# Mutating a nanobody against a Certrevirus endonuclease

The binder covers a largely nonpolar surface of a Certrevirus endonuclease, where strands and loops present leucine, isoleucine, proline and glycine. It is a nanobody, with three variable loops (CDR1 to CDR3) on a supporting framework. All structures and effects on binding here are a model's estimates, not measurements.

Target sequence: MNPDDLLPTVTAIVGYDIYPHYLVTKGKLLPGGKVKTDCGTYAADSILRILPESDYEQYEATRRKVSSEYREKERQLRVDILKQNGVNFLPVK

Starting nanobody: QVQLQESGGGLVQAGGSLRLSCAASGSSSRIGSAGWYRQAPGKQREFVAISEPYYTFYAGSVKGRFTISRDNAKNTVYLQMNSLEPEDTAVYYCNVVIGSKEYWGQGTQVTVSA

Modelled complex:
């Protein structure tokens, strides 16, 4: 039996260096506070929060909503700033 | 240099209790992630309990009997072991993160007799 199979599966909130981006992922909680996923292992200092496995769907759904709302507000702000400066030749989306 | 001192192990009869301690010295940084692992003779090391800042995780075999805790002022992690069974016999190791570096204790023997 692989020892990692007995480690708890957790939900991890992983921070990016570009605010406000973050990742919600699942993986095995390793010694040293690391999280091993199918895509690699995240170091403890990149992880903002460790949560139960069952929290994954809730937090991932929230991340998607936040990301979508942020992108729409950014798009609208850019459009507003362009209009204020007389820029009317750029395509919108 | 960070050093971990484990204590509290020993011989106990089934149904008894022990409290393991893992004290960190040599750093002003607090313990972040902390956990207890154990290795019985001839078996691979397995997780027992892990304390993260917001959540605590237990192996199924110890849930309800063992409690991990910590005292941040003393930079010490504890494992309270109640209702001990012979199957809990192992060397117990603490694992902690201090200043983004991982440290392991030297191990303490726990022996549970029938």
């Amino acid at each position: 039996m692989n020892p990692d199979d007995l480690l708890p599966t957790v939900t991890a909130i992983v921070g990016y260096d570009i605010y406000p981006h973050y990742l919600v992922t699942k993986g095995k909680l390793l010694p040293g506070g690391k999280v091993k996923t199918d895509c690699g292992t995240y170091a403890a200092d990149s992880i903002l929060r460790i949560l139960p496995e069952s929290d994954y769907e809730q937090y991932e759904a929230t991340r998607r909503k936040v990301s979508s709302e942020y992108r729409e507000k950014e798009r609208q702000l850019r459009v507003d700033i362009l209009k204020q400066n007389g820029v009317n030749f750029l395509p919108v989306k | 240099q960070v050093q971990l001192q484990e204590s509290g192990g020993g011989l106990v009869q089934a149904g008894g209790s022990l409290r393991l301690s893992c004290a960190a010295s040599g750093s002003s940084s607090r313990i972040g992630s902390a956990g207890w692992y154990r290795q019985a003779p001839g078996k691979q090391r397995e997780f027992v309990a892990i304390s993260e800042p917001y959540y605590t995780f237990y192996a199924g075999s110890v849930k309800g009997r063992f409690t991990i805790s910590r005292d941040n002022a003393k930079n010490t992690v504890y494992l309270q072991m109640n209702s001990l069974e012979p199957e809990d016999t192992a060397v117990y190791y603490c694992n902690v993160v201090i200043g983004s570096k991982e440290y392991w204790g030297q191990g303490t023997q726990v022996t549970v007799s029938a």

Numbering is sequential along each chain and follows no antibody scheme. Each trial mutates the parent sequence, meaning the best design up to that point.

1. Is Ser33 to Asp with Ile50 to Ala an improvement? No, it is a predicted step backward. The binder's Ser33, in CDR1, grazes target Gly33, while its Ile50, in CDR2, rests on target Pro8 and Leu29. The variant has no reliable placement; lost nonpolar contact or the new charge could be responsible.

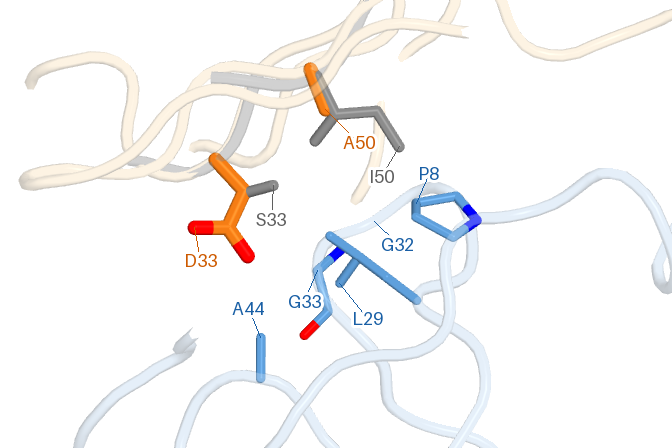
Ser33 to Asp and Ile50 to Ala, overlaid on the parent's pose near target Pro8, Leu29 and Gly33, with old side chains gray, new ones orange and target residues blue. Here and below, any dashes link polar atoms that lie close in one sampled model; only those that persist from model to model count as bonds in the text.

2. What does Asn95 to Gly do to the complex? It is predicted to weaken it. In CDR3, Asn95 touches target Pro31 and hydrogen-bonds to the backbone of target Gly32. Glycine has no side chain for either job, which may explain why the variant's position is uncertain.

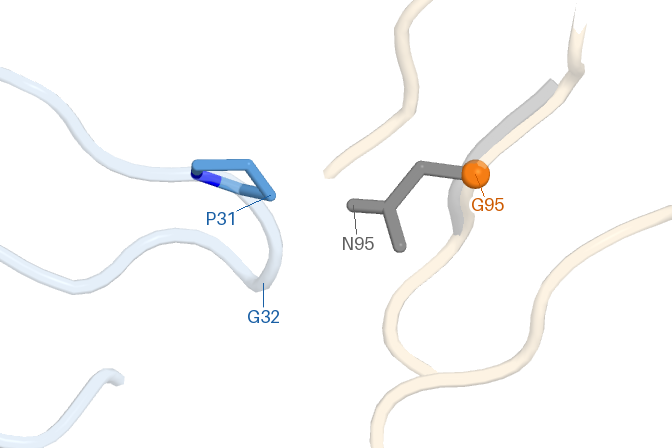
Asn95 to Gly, overlaid on the parent's pose beside target Pro31 and Gly32.

3. Does Glu52 to Tyr with Phe57 to Met disrupt association? Yes, in the model it does. In CDR2, Glu52 touches target Leu29 and Ile50, while Phe57 spans target Pro8, Val10, Leu29, Ile50 and Pro52. No dependable arrangement emerges. Losing that broad ring may hurt, but the two mutations are not separated here.

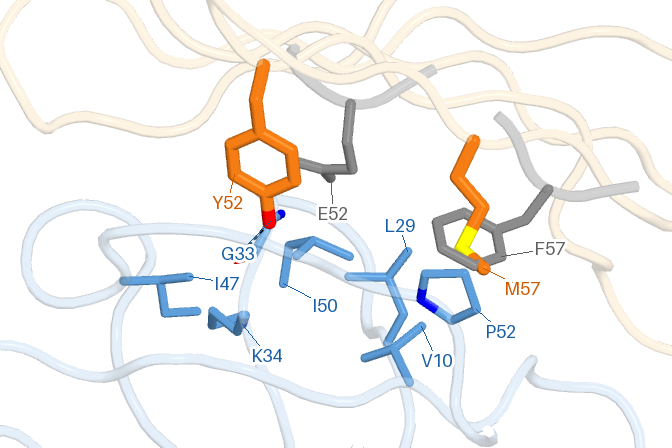
Glu52 to Tyr and Phe57 to Met near target Val10, Leu29, Ile50 and Pro52.

4. How does Asn95 to Phe look for binding? Poor: predicted binding deteriorates, with no clear docking position. A ring offers more surface for target Pro31 but cannot hydrogen-bond to target Gly32. Since both smaller and larger replacements lose, asparagine's amide probably matters.

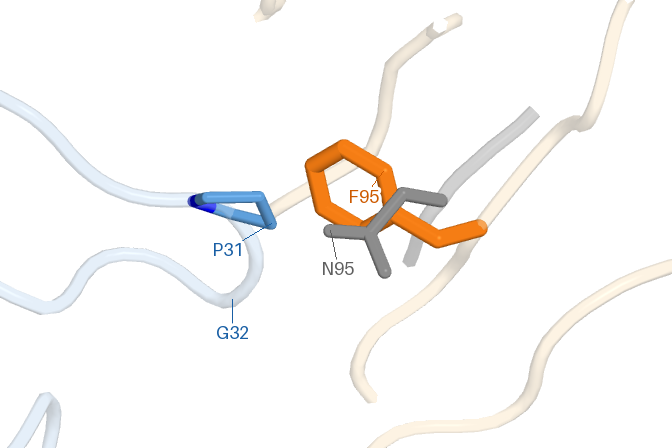
Asn95 to Phe beside target Pro31 and Gly32.

5. Does Glu102 to Gln make the nanobody bind better? No, it is expected to bind worse. Glu102, in CDR3, touches target Gly32 and forms a salt bridge with target Lys34. Glutamine has a similar shape but no charge, and the model cannot place the variant securely, suggesting that the charge helps.

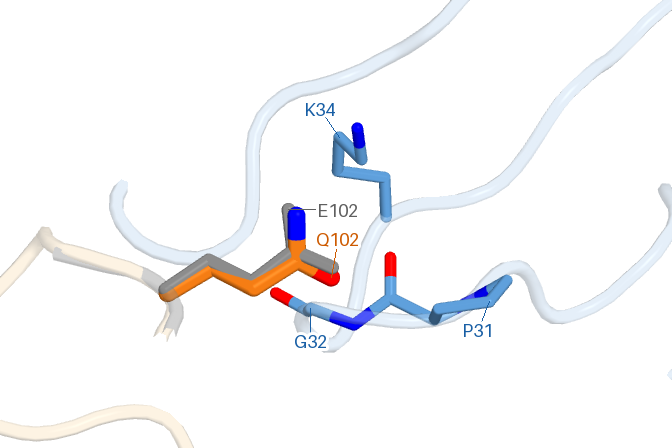
Glu102 to Gln, overlaid on the parent's pose near target Pro31, Gly32 and Lys34.

6. Is Tyr55 to Ser an improvement? Yes, a predicted improvement, and it joins the parent sequence. In CDR2, Tyr55 lies against target Leu51 and Pro52. Serine instead hydrogen-bonds to the backbone of target Ile50, while the binder's Phe57 picks up target Leu51. The new bond and repacking plausibly outweigh the lost contacts.

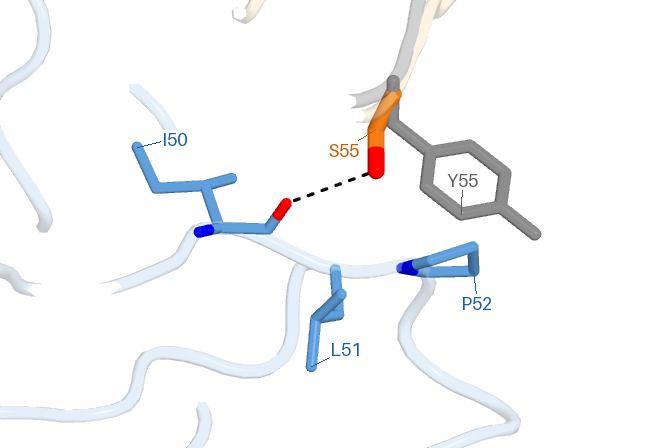
Tyr55 to Ser beside target Ile50, Leu51 and Pro52.

7. What does Glu52 to Tyr alone do to the complex? It is predicted to strengthen it, and is carried forward. Glu52 now touches only target Ile50. Tyrosine contacts target Gly33, Ala44, Ile47 and Ile50 and hydrogen-bonds to the Gly33 backbone, so it seems to fill this mostly nonpolar site better. Some framework contacts also shift. This points to Met57 as the problem in trial 3, although position 55 has changed since.

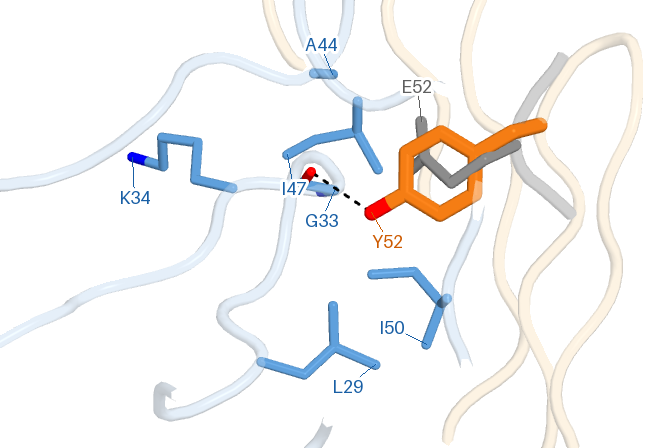
Glu52 to Tyr near target Gly33, Ala44, Ile47 and Ile50, with the old binder overlaid on the new pose.

8. Does Ile50 to Leu disrupt association? Yes, the modelled association suffers. Leucine keeps isoleucine's contact with target Leu29 and adds target Gly33, but the binder's Ser55 loses its backbone hydrogen bond to the target. The different branching may nudge CDR2 out of place.

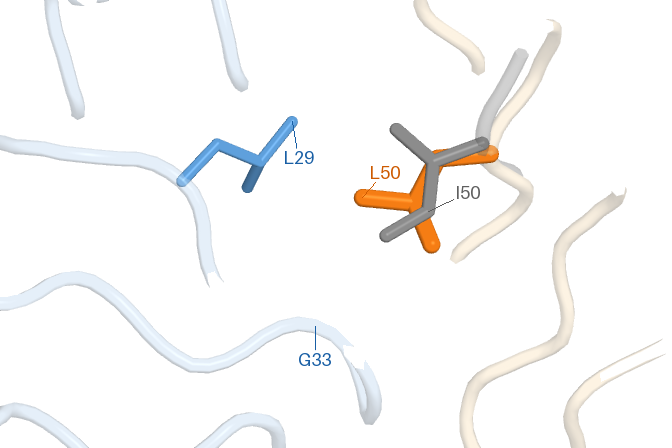
Ile50 to Leu beside target Leu29 and Gly33.

9. How does Ser33 to His with Glu102 to Tyr look? Very poor: predicted binding deteriorates sharply. In the parent, Ser33 hydrogen-bonds to the backbone of target Gly32, and Glu102 touches the same residue. The variant finds no convincing fit. Either ring might crowd this loop, and the charge at 102 is gone too.

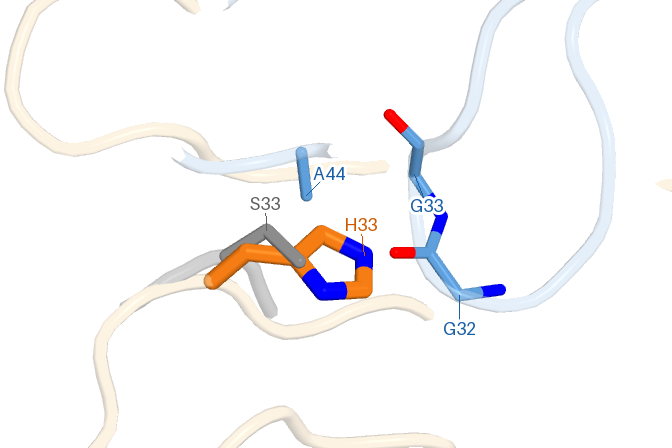
Ser33 to His near target Gly32, Gly33 and Ala44.

10. Does Tyr52 to Phe with Phe57 to Lys make the nanobody bind better? No, it is expected to bind far worse, and its placement is unresolved. Phe52 lacks the hydroxyl available to bond with target Gly33. Lys57 puts a charge where a ring covered target Val10, Ile50, Leu51 and Pro52. Either could be costly.

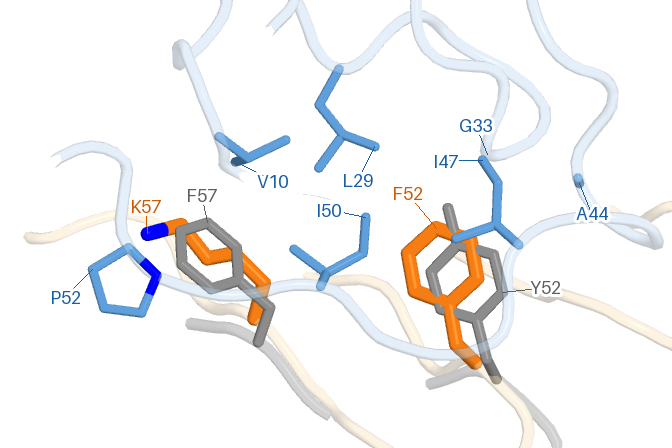
Tyr52 to Phe and Phe57 to Lys near target Val10, Gly33, Ile47, Ile50 and Pro52.

11. Is Gly32 to Phe with Phe57 to Tyr an improvement? Yes, by prediction, and both enter the parent sequence. The binder's Gly32, in CDR1, has no steady partner, whereas phenylalanine reaches target Ala44 and Asp45 on a helix. Tyr57 keeps the old ring's contacts. In the framework, Tyr37 gains target Leu7, Arg45 gains target Asp5, and Gln44 trades target Leu6 for a hydrogen bond to the Asp4 backbone. The wider footprint may help, but neither mutation is tested alone.

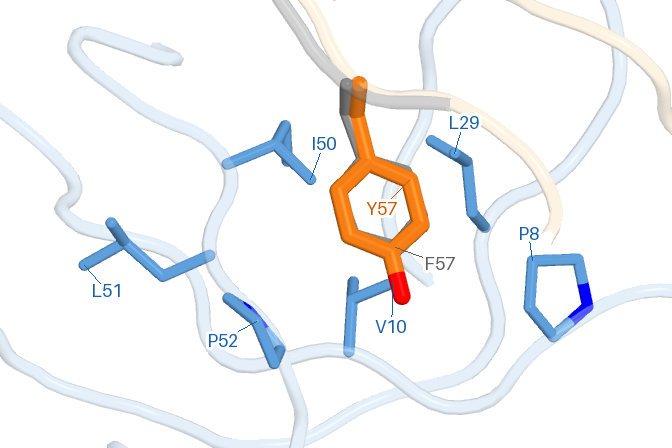
Phe57 to Tyr near target Val10, Ile50, Leu51 and Pro52.

12. What does Phe32 to Lys with Tyr52 to Phe do to the complex? It weakens it in the model. Lys32 forms a salt bridge with target Asp45 but loses target Ala44. Phe52 keeps tyrosine's packing without the hydrogen bond to target Gly33, and the framework gains of trial 11 disappear. The salt bridge apparently does not repay these losses.

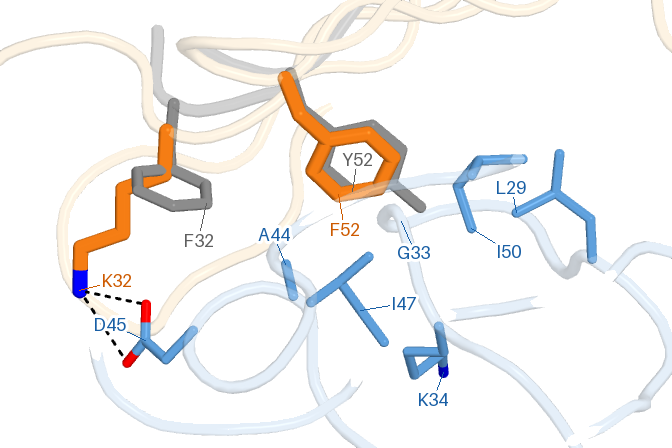
Phe32 to Lys and Tyr52 to Phe near target Gly33, Ala44, Asp45 and Ile47.

13. Does Tyr57 to Ser with Asn95 to Asp disrupt association? Yes, the predicted disruption is severe, leaving no trustworthy pose. Serine is too small to cover the patch from target Val10 to Pro52 as tyrosine does. Aspartate, unlike asparagine, cannot donate a side-chain hydrogen bond to the target Gly32 backbone. Both may contribute.

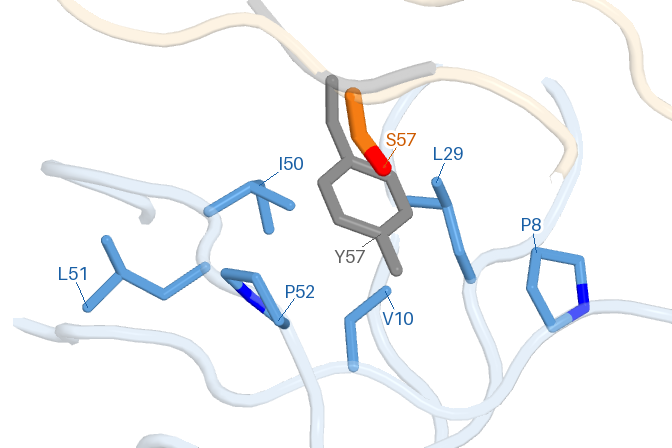
Tyr57 to Ser near target Val10, Ile50, Leu51 and Pro52.

14. How does Ile50 to Met look for binding? Very poor: predicted binding falls steeply. Like leucine, methionine keeps target Leu29 and adds target Gly33. Meanwhile, the framework contacts with target Asp4, Asp5 and Leu7 are lost. Reaching farther here may unsettle the binder's overall seating.

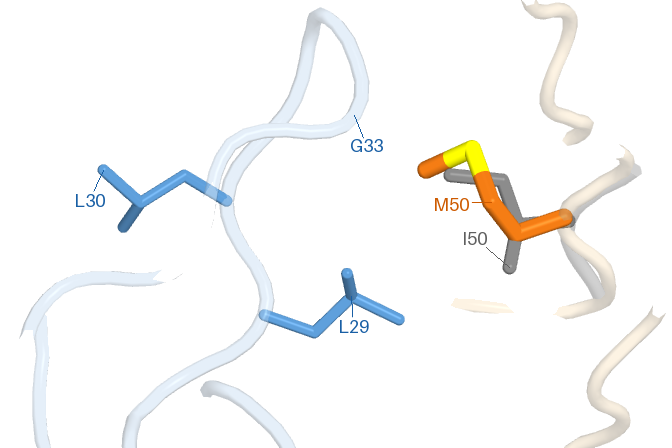
Ile50 to Met near target Leu29, Leu30 and Gly33.

15. Does Glu102 to Met make the nanobody bind better? No, computed binding is far worse, with no settled position. The parent's Glu102 touches target Pro31 and Gly32 but no longer forms the Lys34 salt bridge. Its charge may still matter, though the contacts do not explain so large a loss.

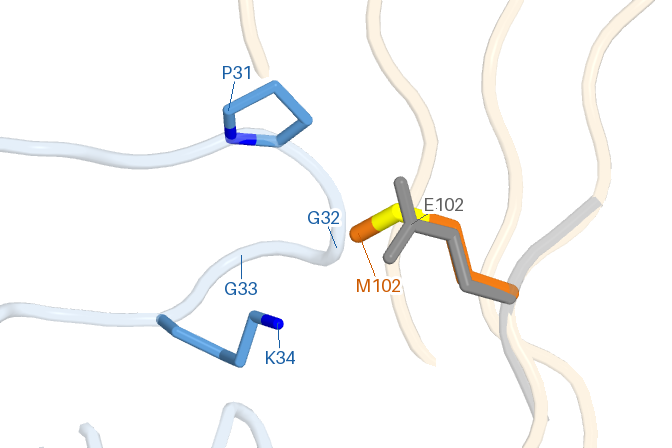
Glu102 to Met, overlaid on the parent's pose near target Pro31, Gly32 and Lys34.

16. Is Ser33 to Val with Ser55 to Phe an improvement? Yes, a predicted improvement, and both are kept. Val33 sits against target Gly32, which serine only brushes. Phe55 gives up the hydrogen bond to target Ile50 but lies along target Leu48, Arg49 and Ile50, a different spot from the original Tyr55. The binder's Asn95 and Glu102 lose contact with target Pro31 and Gly32, respectively. Added nonpolar packing probably compensates, though each mutation's share is unknown.

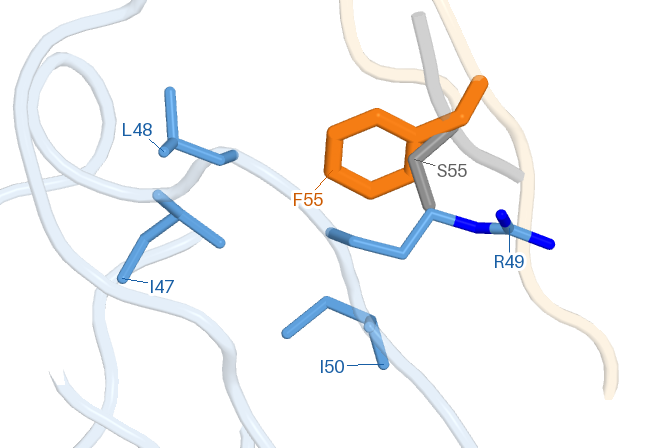
Ser55 to Phe beside target Leu48, Arg49 and Ile50.

17. What does Tyr57 to Arg with Glu102 to Leu do to the complex? It is predicted to weaken it greatly, and the docking becomes uncertain. Arginine brings charge to the nonpolar patch around target Val10 and Pro52, while leucine removes the acid beside target Pro31. Both echo earlier losses, so neither can be singled out.

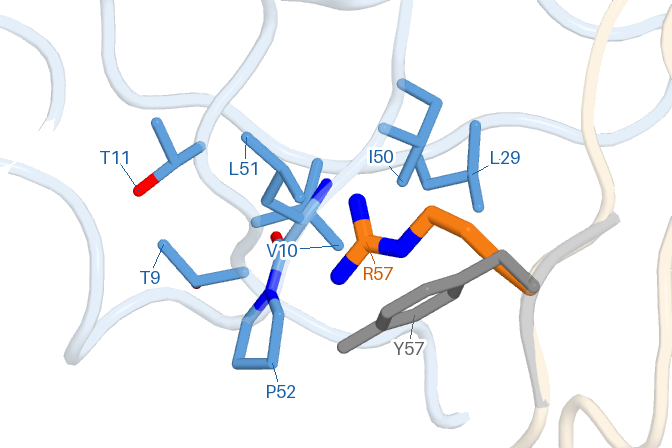
Tyr57 to Arg, overlaid on the parent's pose near target Val10, Ile50, Leu51 and Pro52.

The best design comes from trial 16 and carries Phe32, Val33, Tyr52, Phe55 and Tyr57. Its interface is modelled with confidence, and its predicted binding is far better than at the start.

Final nanobody: QVQLQESGGGLVQAGGSLRLSCAASGSSSRIFVAGWYRQAPGKQREFVAISYPYFTYYAGSVKGRFTISRDNAKNTVYLQMNSLEPEDTAVYYCNVVIGSKEYWGQGTQVTVSA

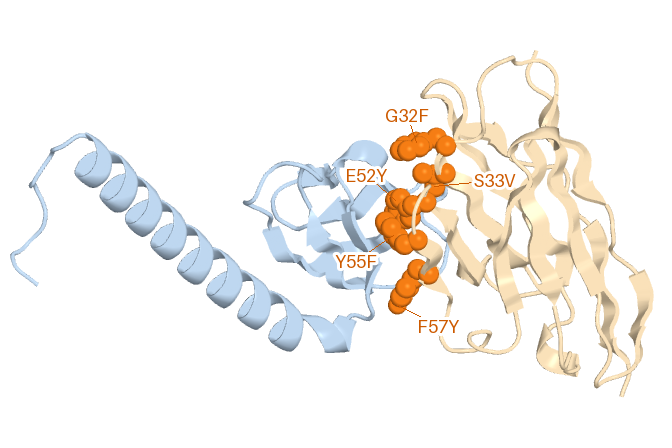
The whole final complex, with the target pale blue, the binder pale orange and side chains that differ from the start as orange spheres.

For this target, the predictions favor aromatic side chains in CDR2. Tyrosine at binder position 52 combines packing with a hydrogen bond to target Gly33, and phenylalanine or tyrosine at 57 covers the patch around target Val10 and Pro52. Position 55 accepts either a hydrogen-bonding serine or a phenylalanine along the target strand. In CDR1, Phe32 and Val33 add nonpolar contact, though each is tested only with a partner mutation.

The predictions also favor keeping the binder's Ile50 against target Leu29, Asn95 bonded to target Gly32, and Glu102 beside target Pro31. In the framework, Gln44 through Phe47 hold the target's N-terminal loop, including an Arg45 salt bridge to target Asp5, while Tyr37 and Trp104 meet target Pro31. They argue against leucine or methionine at 50, against losing the amide at 95 or the acid at 102, and, on evidence from paired mutations only, against removing the hydroxyl at 52 or the ring at 57.